The target is a MaoC family dehydratase from Candidatus Bathyarchaeota archaeon, and the binder is a 91-residue minibinder.

Target sequence: MAEVKRSDKKAIGKEYPQVTYMVDIPGVKIREYAEAIGDMNPIYFDEEYAKKAGFDSIIAPPTFAAVFALRPLAFVLQDQDLAIDLATMVHGAQEFEFYRPVKPGDKLTIKPKVADIYEKMSRSGRPMDFIVIEAEVVDEKGEKVLVARSTLICRR
Starting binder sequence: DRELDIELSLPDHSMRIRIRLHGGLRLLDTYVSVAYTAFGLFVPDDDRDRPRVRRAILRAVREAIREGREVTVDIRVGDLLFRLRVSVHDR

Co-folded model of the target and the binder:
């Protein structure tokens, strides 16, 4: 049996280039996203409704974070230390942890790192490398807005 | 304040998405459809089931808020069975 390259656990803690994302005013991207997913909750469209609900503006649907928080995965997929084979890699889990809603005018910085690498065995006895990428998202004041956690599973 | 935790997964945990919202319960009505959008990451483009799935998610979120406890619902799409878990936690 030929040896298969494994994800290097020394990569735990490795940081990748930061990415920035600006949410437009008046939130056209937010509205278009909400329409595309079929969620017509007025909090995403109607400024007066949002103000009555206690917000300064409309807010984004939580999964709107996927528009920007997963962009750093492009760097991760190219990292030879992780030995990712796109033909066999699976995006096994995705978490978003919100500290506040994303809103129009947010100027966001996405800070990706390898949070963990661990192994599990498949039912057939083949190793699987689990790579957890954590992307901390902060606003222009440096305050945390959300954390995105992506678990990539590499079947070996 | 209370937190909303929404998880959608396959029973074998081969596929999972989770959304956690820190904030008071008065914000929960704003995010009632949040699990539907997460479910959309895993549902095929041809999705005759989307209105039914959306309604199931909305009912589960509203029930979890009203009862103040975890609600679990199984949602079938074709041959796949997804488990939706919604819980509300006090601080």
């Amino acid at each position: 049996m030929a040896e298969v390259k494994r994800s290097d656990k020394k990569a735990i803690g490795k940081e990748y280039p930061q990415v920035t994302y600006m949410v437009d005013i008046p939130g056209v991207k937010i509205r278009e996203y909400a329409e595309a997913i079929g969620d017509m909750n007025p909090i995403y469209f109607d400024e007066e409704y949002a103000k009555k609900a206690g917000f300064d503006s409309i807010i984004a649907p939580p999964t709107f974070a996927a528009v920007f928080a997963l962009r750093p995965l492009a760097f991760v997929l190219q990292d030879q230390d992780l030995a990712i084979d796109l033909a066999t890699m699976v995006h096994g889990a995705q978490e978003f942890e919100f500290y506040r809603p994303v809103k129009p005018g947010d100027k966001l910085t996405i800070k990706p790192k390898v949070a963990d690498i661990y192994e599990k065995m498949s039912r057939s006895g083949r190793p699987m490398d689990f790579i957890v990428i954590e992307a901390e998202v902060v606003d222009e004041k440096g305050e945390k807005v959300l954390v995105a956690r992506s678990t990539l599973i590499c079947r070996r | 304040d209370r937190e909303l935790d929404i998880e959608l997964s396959l029973p074998d945990h081969s596929m999972r998405i989770r959304i956690r919202l820190h904030g008071g319960l008065r914000l929960l009505d704003t995010y009632v459809s949040v699990a539907y959008t997460a479910f959309g990451l895993f549902v095929p483009d041809d999705d005759r089931d989307r209105p039914r799935v959306r309604r199931a998610i909305l009912r589960a979120v509203r029930e979890a808020i009203r009862e103040g406890r975890e609600v679990t619902v199984d949602i079938r799409v074709g041959d796949l069975l997804f488990r939706l878990r919604v819980s509300v936690h006090d601080r």

No binding was measured here: a structure prediction model supplied both the structures and the estimates of how each change affected binding, judged from the interface it modelled. The starting binder was the first parent sequence, and a variant took over that role only when it was predicted to bind more strongly.

The first variant carried Ser14Asn and Ser33Lys. Ser14, on a binder strand, sat only loosely against the target's Gly92, while Ser33, on the first helix, hydrogen-bonded to the target's Asp39. The double mutant is expected to be a weaker binder, so the parent sequence stayed. Asn14 made only light contact with Gly92 and Ile153. Lys33 lay against Asn41 of the target and made no contact with Asp39, and the binder's Thr37 lost its hydrogen bond to the target's Thr63. Losing the small polar contact at position 33 may have contributed, but the two mutations can't be separated.

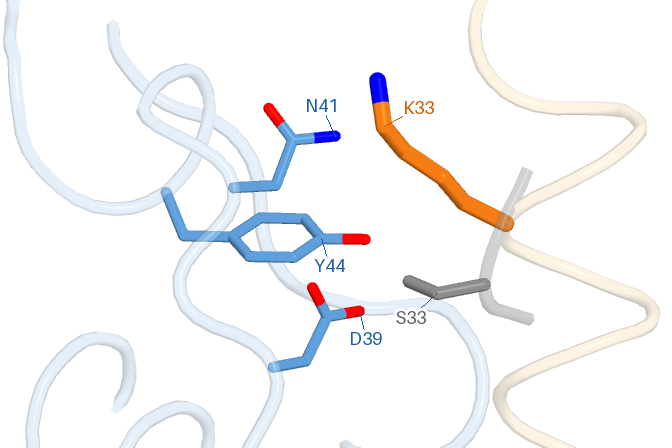
Ser33Lys on the binder, with the old side chain in gray, the new one in orange, and the target's Asp39, Asn41 and Tyr44 in blue. These views use one predicted model apiece and draw its polar contacts as dashes; a bond that most other predictions lack is treated as absent in the text.

Next came Ser14Gln with Arg20Phe. Arg20 sat on the same strand as Ser14. Its backbone paired with the target's Phe96 and Phe98, and its side chain formed a salt bridge with Glu97, although the target's positively charged Arg149 was also near. This variant too is expected to be a weaker binder than the parent. Neither new side chain was placed reliably, so the contacts say little, but phenylalanine has no charge to offer Glu97, which probably hurt.

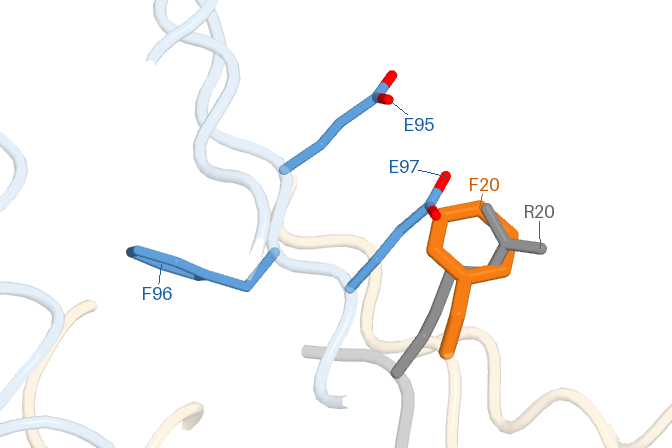
Arg20Phe on the binder, with the target's Glu95, Phe96 and Glu97.

Arg20Tyr then tested the position alone, starting from the same contacts. By prediction it was again a weaker binder, and the parent sequence was kept. Tyr20 held the backbone pairing with Phe96 and Phe98, lay against Glu95 and Glu97, and hydrogen-bonded to Glu95. What it could not replace was the positive charge facing Glu97, the likeliest reason for the loss.

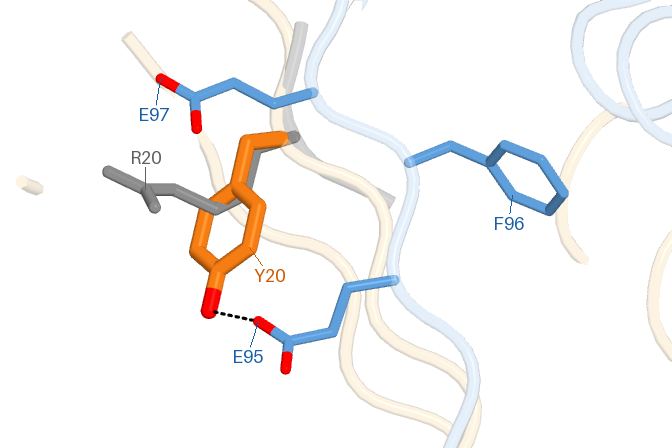
Arg20Tyr on the binder, with the target's Glu95, Phe96 and Glu97.

The following variant combined His13Arg and Ile19Tyr, both on that strand. His13 had no steady contact with the target, and Ile19 rested on the target's Phe98. Together they are expected to give a stronger binder, and this variant became the parent sequence. Tyr19 now reached Pro62 and Pro101 as well as Phe98, while Arg13 only grazed His91 and Gly92. The binder also shifted: Ser14 gained backbone hydrogen bonds with Gly92 and Gln94, while Arg16 lost its pairing with Gly92 and Arg18 its pairing with Gln94. A large aromatic side chain probably suits this patch of prolines and phenylalanine, though Arg13 may have contributed.

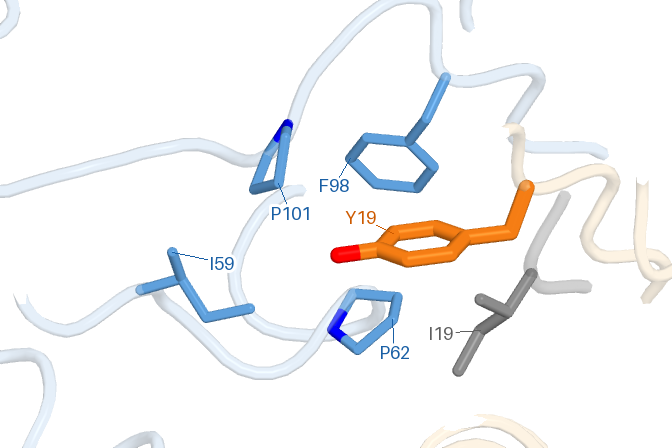
Ile19Tyr on the binder, with the target's Ile59, Pro62, Phe98 and Pro101.

Tyr19Val and Asp45Ser were made next. Tyr19 held the contacts just described, and Asp45, in a loop, touched nothing steadily. This variant is expected to be a much weaker binder, and it was dropped. Val19 met only Phe96 and Phe98, leaving both prolines uncovered. The binder moved again, with Ser14 losing its backbone bonds to Gly92 and Gln94 while Arg16 and Arg18 regained theirs. Ser45 still made no steady contact, so the smaller side chain at position 19 is the more likely cause, though not a proven one.

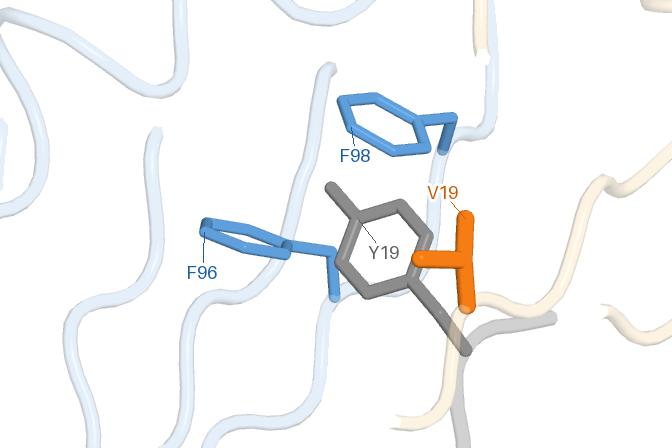
Tyr19Val on the binder, with the target's Phe96 and Phe98.

Arg26Leu and Asp45His changed two loop residues that had no steady target contact. The result is expected to be about as strong a binder as the parent, which was therefore retained. His45 settled against the target's Ile37, while Leu26 touched nothing. Elsewhere, Asp29's backbone gained a hydrogen bond to Asn41, and Thr37 came to rest on Thr63. These added contacts brought no clear predicted benefit.

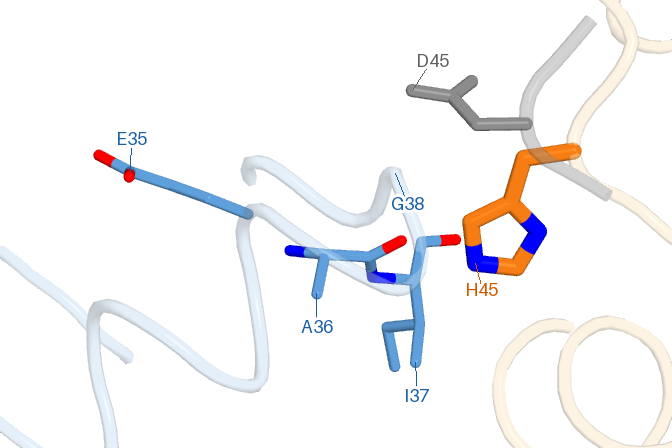
Asp45His on the binder, with the target's Glu35, Ala36, Ile37 and Gly38.

Asp45Pro, made alone, altered the same loop position, where the aspartate had no steady contact. It is expected to be a stronger binder, and it became the new parent sequence. Yet Pro45 did not touch the target either. The one recorded gain was elsewhere, where the binder's Leu41 came up against the target's Ala66. The contacts do not explain how the proline helped.

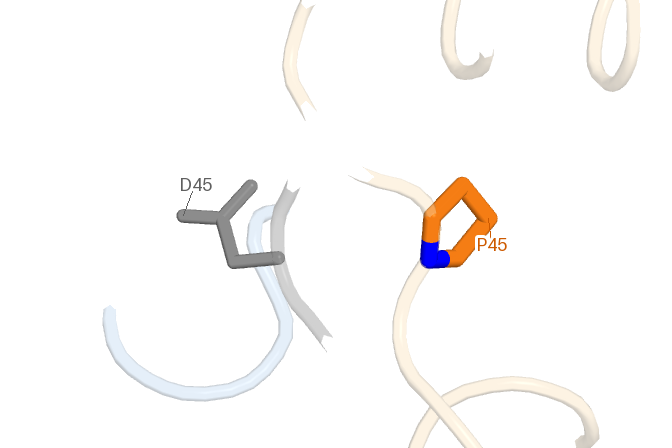
Asp45Pro on the binder, with no target residue close enough to be drawn.

Tyr19Phe and Asp29Glu followed. Tyr19 still covered Pro62, Phe98 and Pro101, and Asp29, on the first helix, hydrogen-bonded to the target's Asn41. The pair is predicted to make a much weaker binder, so neither mutation was carried forward. Phe19 touched Pro62, Thr63, Phe96 and Phe98 but no longer Pro101. Glu29 bonded to Asn41 through its backbone and also to Tyr49, and the binder shifted, with Ser14 again losing its backbone bonds. Phenylalanine keeps the ring but lacks tyrosine's polar hydroxyl, which may matter here; the longer acid at position 29 could equally share the blame.

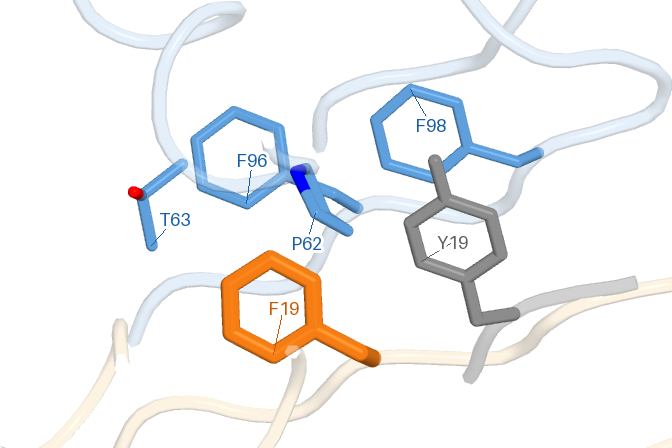
Tyr19Phe on the binder, with the target's Pro62, Thr63, Phe96 and Phe98.

Gly24Glu and Leu25Val changed neighboring loop residues, neither of which had steadily touched the target. The double mutant is expected to be a stronger binder and replaced the parent sequence. Val25 now lay against Gly54 and Phe55, and Glu24 came loosely near Ala53 and Gly54. Met15 also reached Gln94 and Phe96, and Thr30 met Phe55. Nonpolar contact with Phe55 is a plausible source of the gain, but the two mutations were never tested apart.

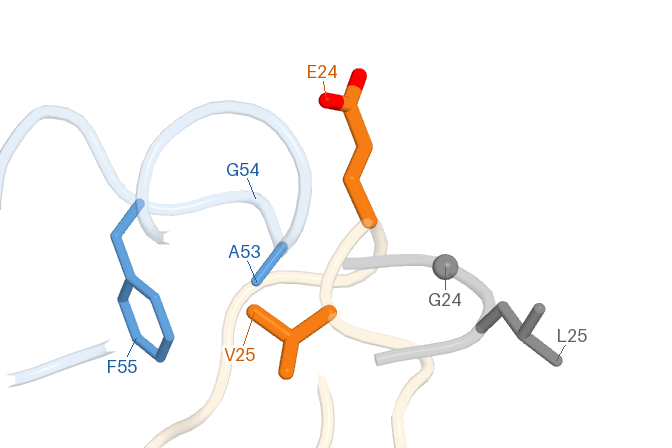
Leu25Val and Gly24Glu on the binder, with the target's Ala53, Gly54 and Phe55.

Ser33Asp was then paired with Ser87Ala. In this parent, Ser33 hydrogen-bonded to Asp39 and Asn41 and lay against Asn41 and Tyr44, while Ser87 had no steady contact. The variant is expected to be a much weaker binder, and the parent stood. Asp33 kept a hydrogen bond to Asn41, but its negative charge now sat close to that of Asp39, a probable source of repulsion. Asp29's hydrogen bond to Asn41 and Thr30's contact with Phe55 were lost as well.

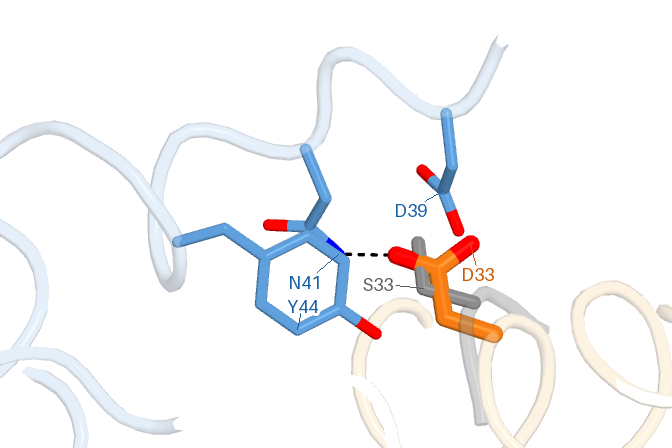
Ser33Asp on the binder, with the target's Asp39, Asn41 and Tyr44.

Asp29Arg and Thr37Ala altered two positions on the first helix. Asp29 bonded to Asn41 through both backbone and side chain; Thr37 touched Pro62 and made a backbone hydrogen bond to Thr63. The combination is expected to be a weaker binder and was set aside. Arg29 lay against Asn41 and Pro42 without those hydrogen bonds, and Ala37 rested on Pro62 and Thr63. Arg20 gained a salt bridge with Glu97, but Val25 and Thr30 both lost Phe55. Swapping polar groups for others that no longer bonded to the target may explain the drop.

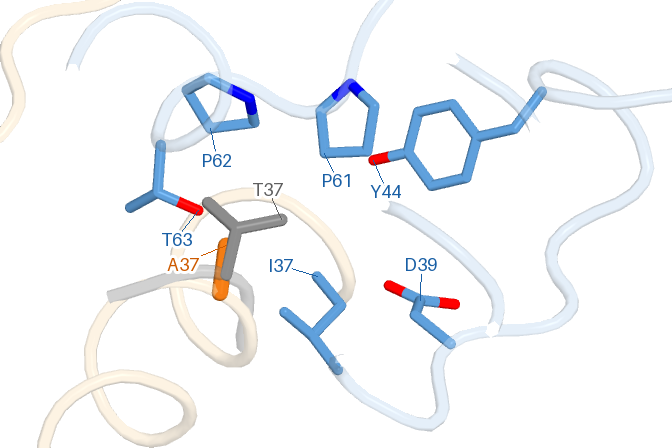
Thr37Ala on the binder, with the target's Ile37, Asp39, Tyr44, Pro61, Pro62 and Thr63.

Met15Phe came with Asp49Asn. Met15 touched Gln94 and Phe96, and Asp49 had no steady contact. This variant, too, is expected to be a weaker binder than the parent. Phe15 kept both contacts and added Thr63, so its own surroundings do not explain the result. Elsewhere, Thr30 lost Phe55 and Tyr36 lost its contacts with Ile37.

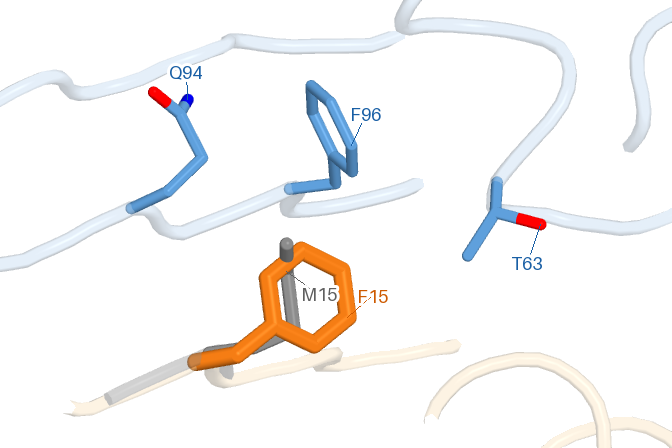
Met15Phe on the binder, with the target's Thr63, Gln94 and Phe96.

Ser33Asp was next made by itself, replacing the same serine and its contacts with Asp39, Asn41 and Tyr44. It is predicted to be a much weaker binder even without a second mutation. Asp33 made only slight contact with Asn41, and the binder shifted, costing Arg18 its salt bridge with Glu97, Tyr19 its contact with Pro101 and Leu21 its contact with Phe55. An added negative charge seems a poor fit near Asp39.

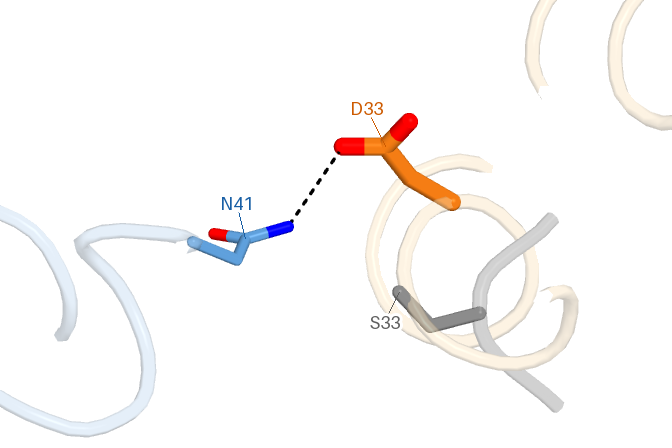
Ser33Asp on the binder, with the target's Asn41.

Asp29Arg returned alongside Asp79Gly, a change in a loop with no steady target contact. Asp29 again began with its two kinds of hydrogen bond to Asn41. The variant is expected to be a weaker binder, leaving the parent in place. Arg29 lay against Pro42 and hydrogen-bonded to Tyr49, but the bonds to Asn41 were gone. Ser33 also exchanged its hydrogen bond to Asn41 for one to Tyr44.

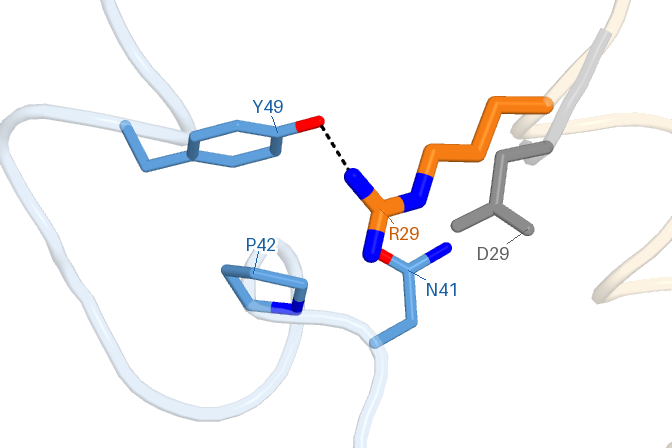
Asp29Arg on the binder, with the target's Asn41, Pro42 and Tyr49.

Finally, Asp29Arg was tested alone, against those same bonds to Asn41. Once more, a weaker binder is expected, so this mutation lowers predicted binding without any partner. Arg29 touched only Pro42. Arg20 gained a salt bridge with Glu97, but Met15 lost Gln94 and Phe96, and Thr30 lost Phe55. The lost polar link to Asn41 is the simplest explanation.

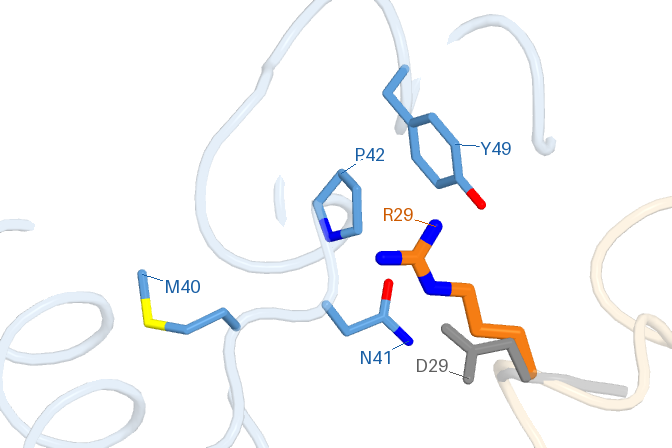
Asp29Arg on the binder, with the target's Met40, Asn41, Pro42 and Tyr49.

The best design overall was therefore the variant that added Gly24Glu and Leu25Val to His13Arg, Ile19Tyr and Asp45Pro. It is expected to be a much stronger binder than the starting design.

Final binder sequence: DRELDIELSLPDRSMRIRYRLHGEVRLLDTYVSVAYTAFGLFVPPDDRDRPRVRRAILRAVREAIREGREVTVDIRVGDLLFRLRVSVHDR

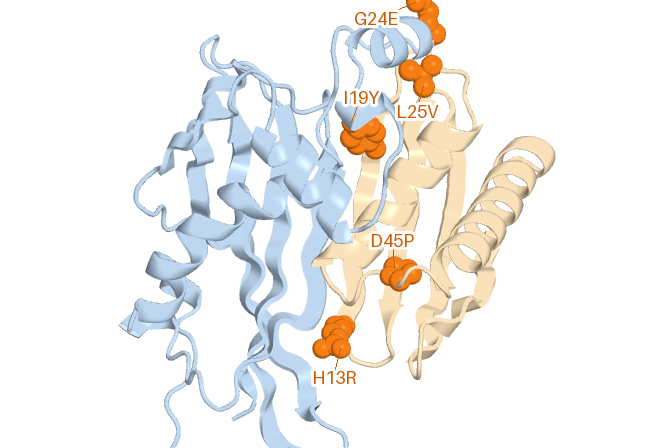
The whole final complex, with the target in pale blue, the binder in pale orange, and the side chains that differ from the start shown as orange spheres.

Taken together, the predictions favor a binder strand that pairs its backbone with the target's residues 92 to 98 and carries positive charge toward Glu95 and Glu97. In the final model, Arg18 makes those salt bridges. Replacing Arg20 with tyrosine lowered predicted binding in the original pose; its importance after the shift was not tested. Position 19 favors tyrosine, which covers Pro62, Phe98 and Pro101. Valine and phenylalanine both appeared in much weaker predicted binders, though each had a partner mutation.

On the first helix, position 33 wants a small, polar, uncharged side chain. Aspartate should be avoided there, and lysine did poorly alongside another change. Position 29 favors aspartate, which bonds to Asn41; arginine was unfavorable each time, while glutamate remains unresolved. Threonine at 37 and methionine at 15 look worth keeping, but their replacements were tested only in pairs.

In the loops, valine at 25 offers a nonpolar surface to Phe55, with glutamate at 24 as its untested partner in that gain. Proline at 45 is favored on its own evidence, even though the contacts leave the reason open.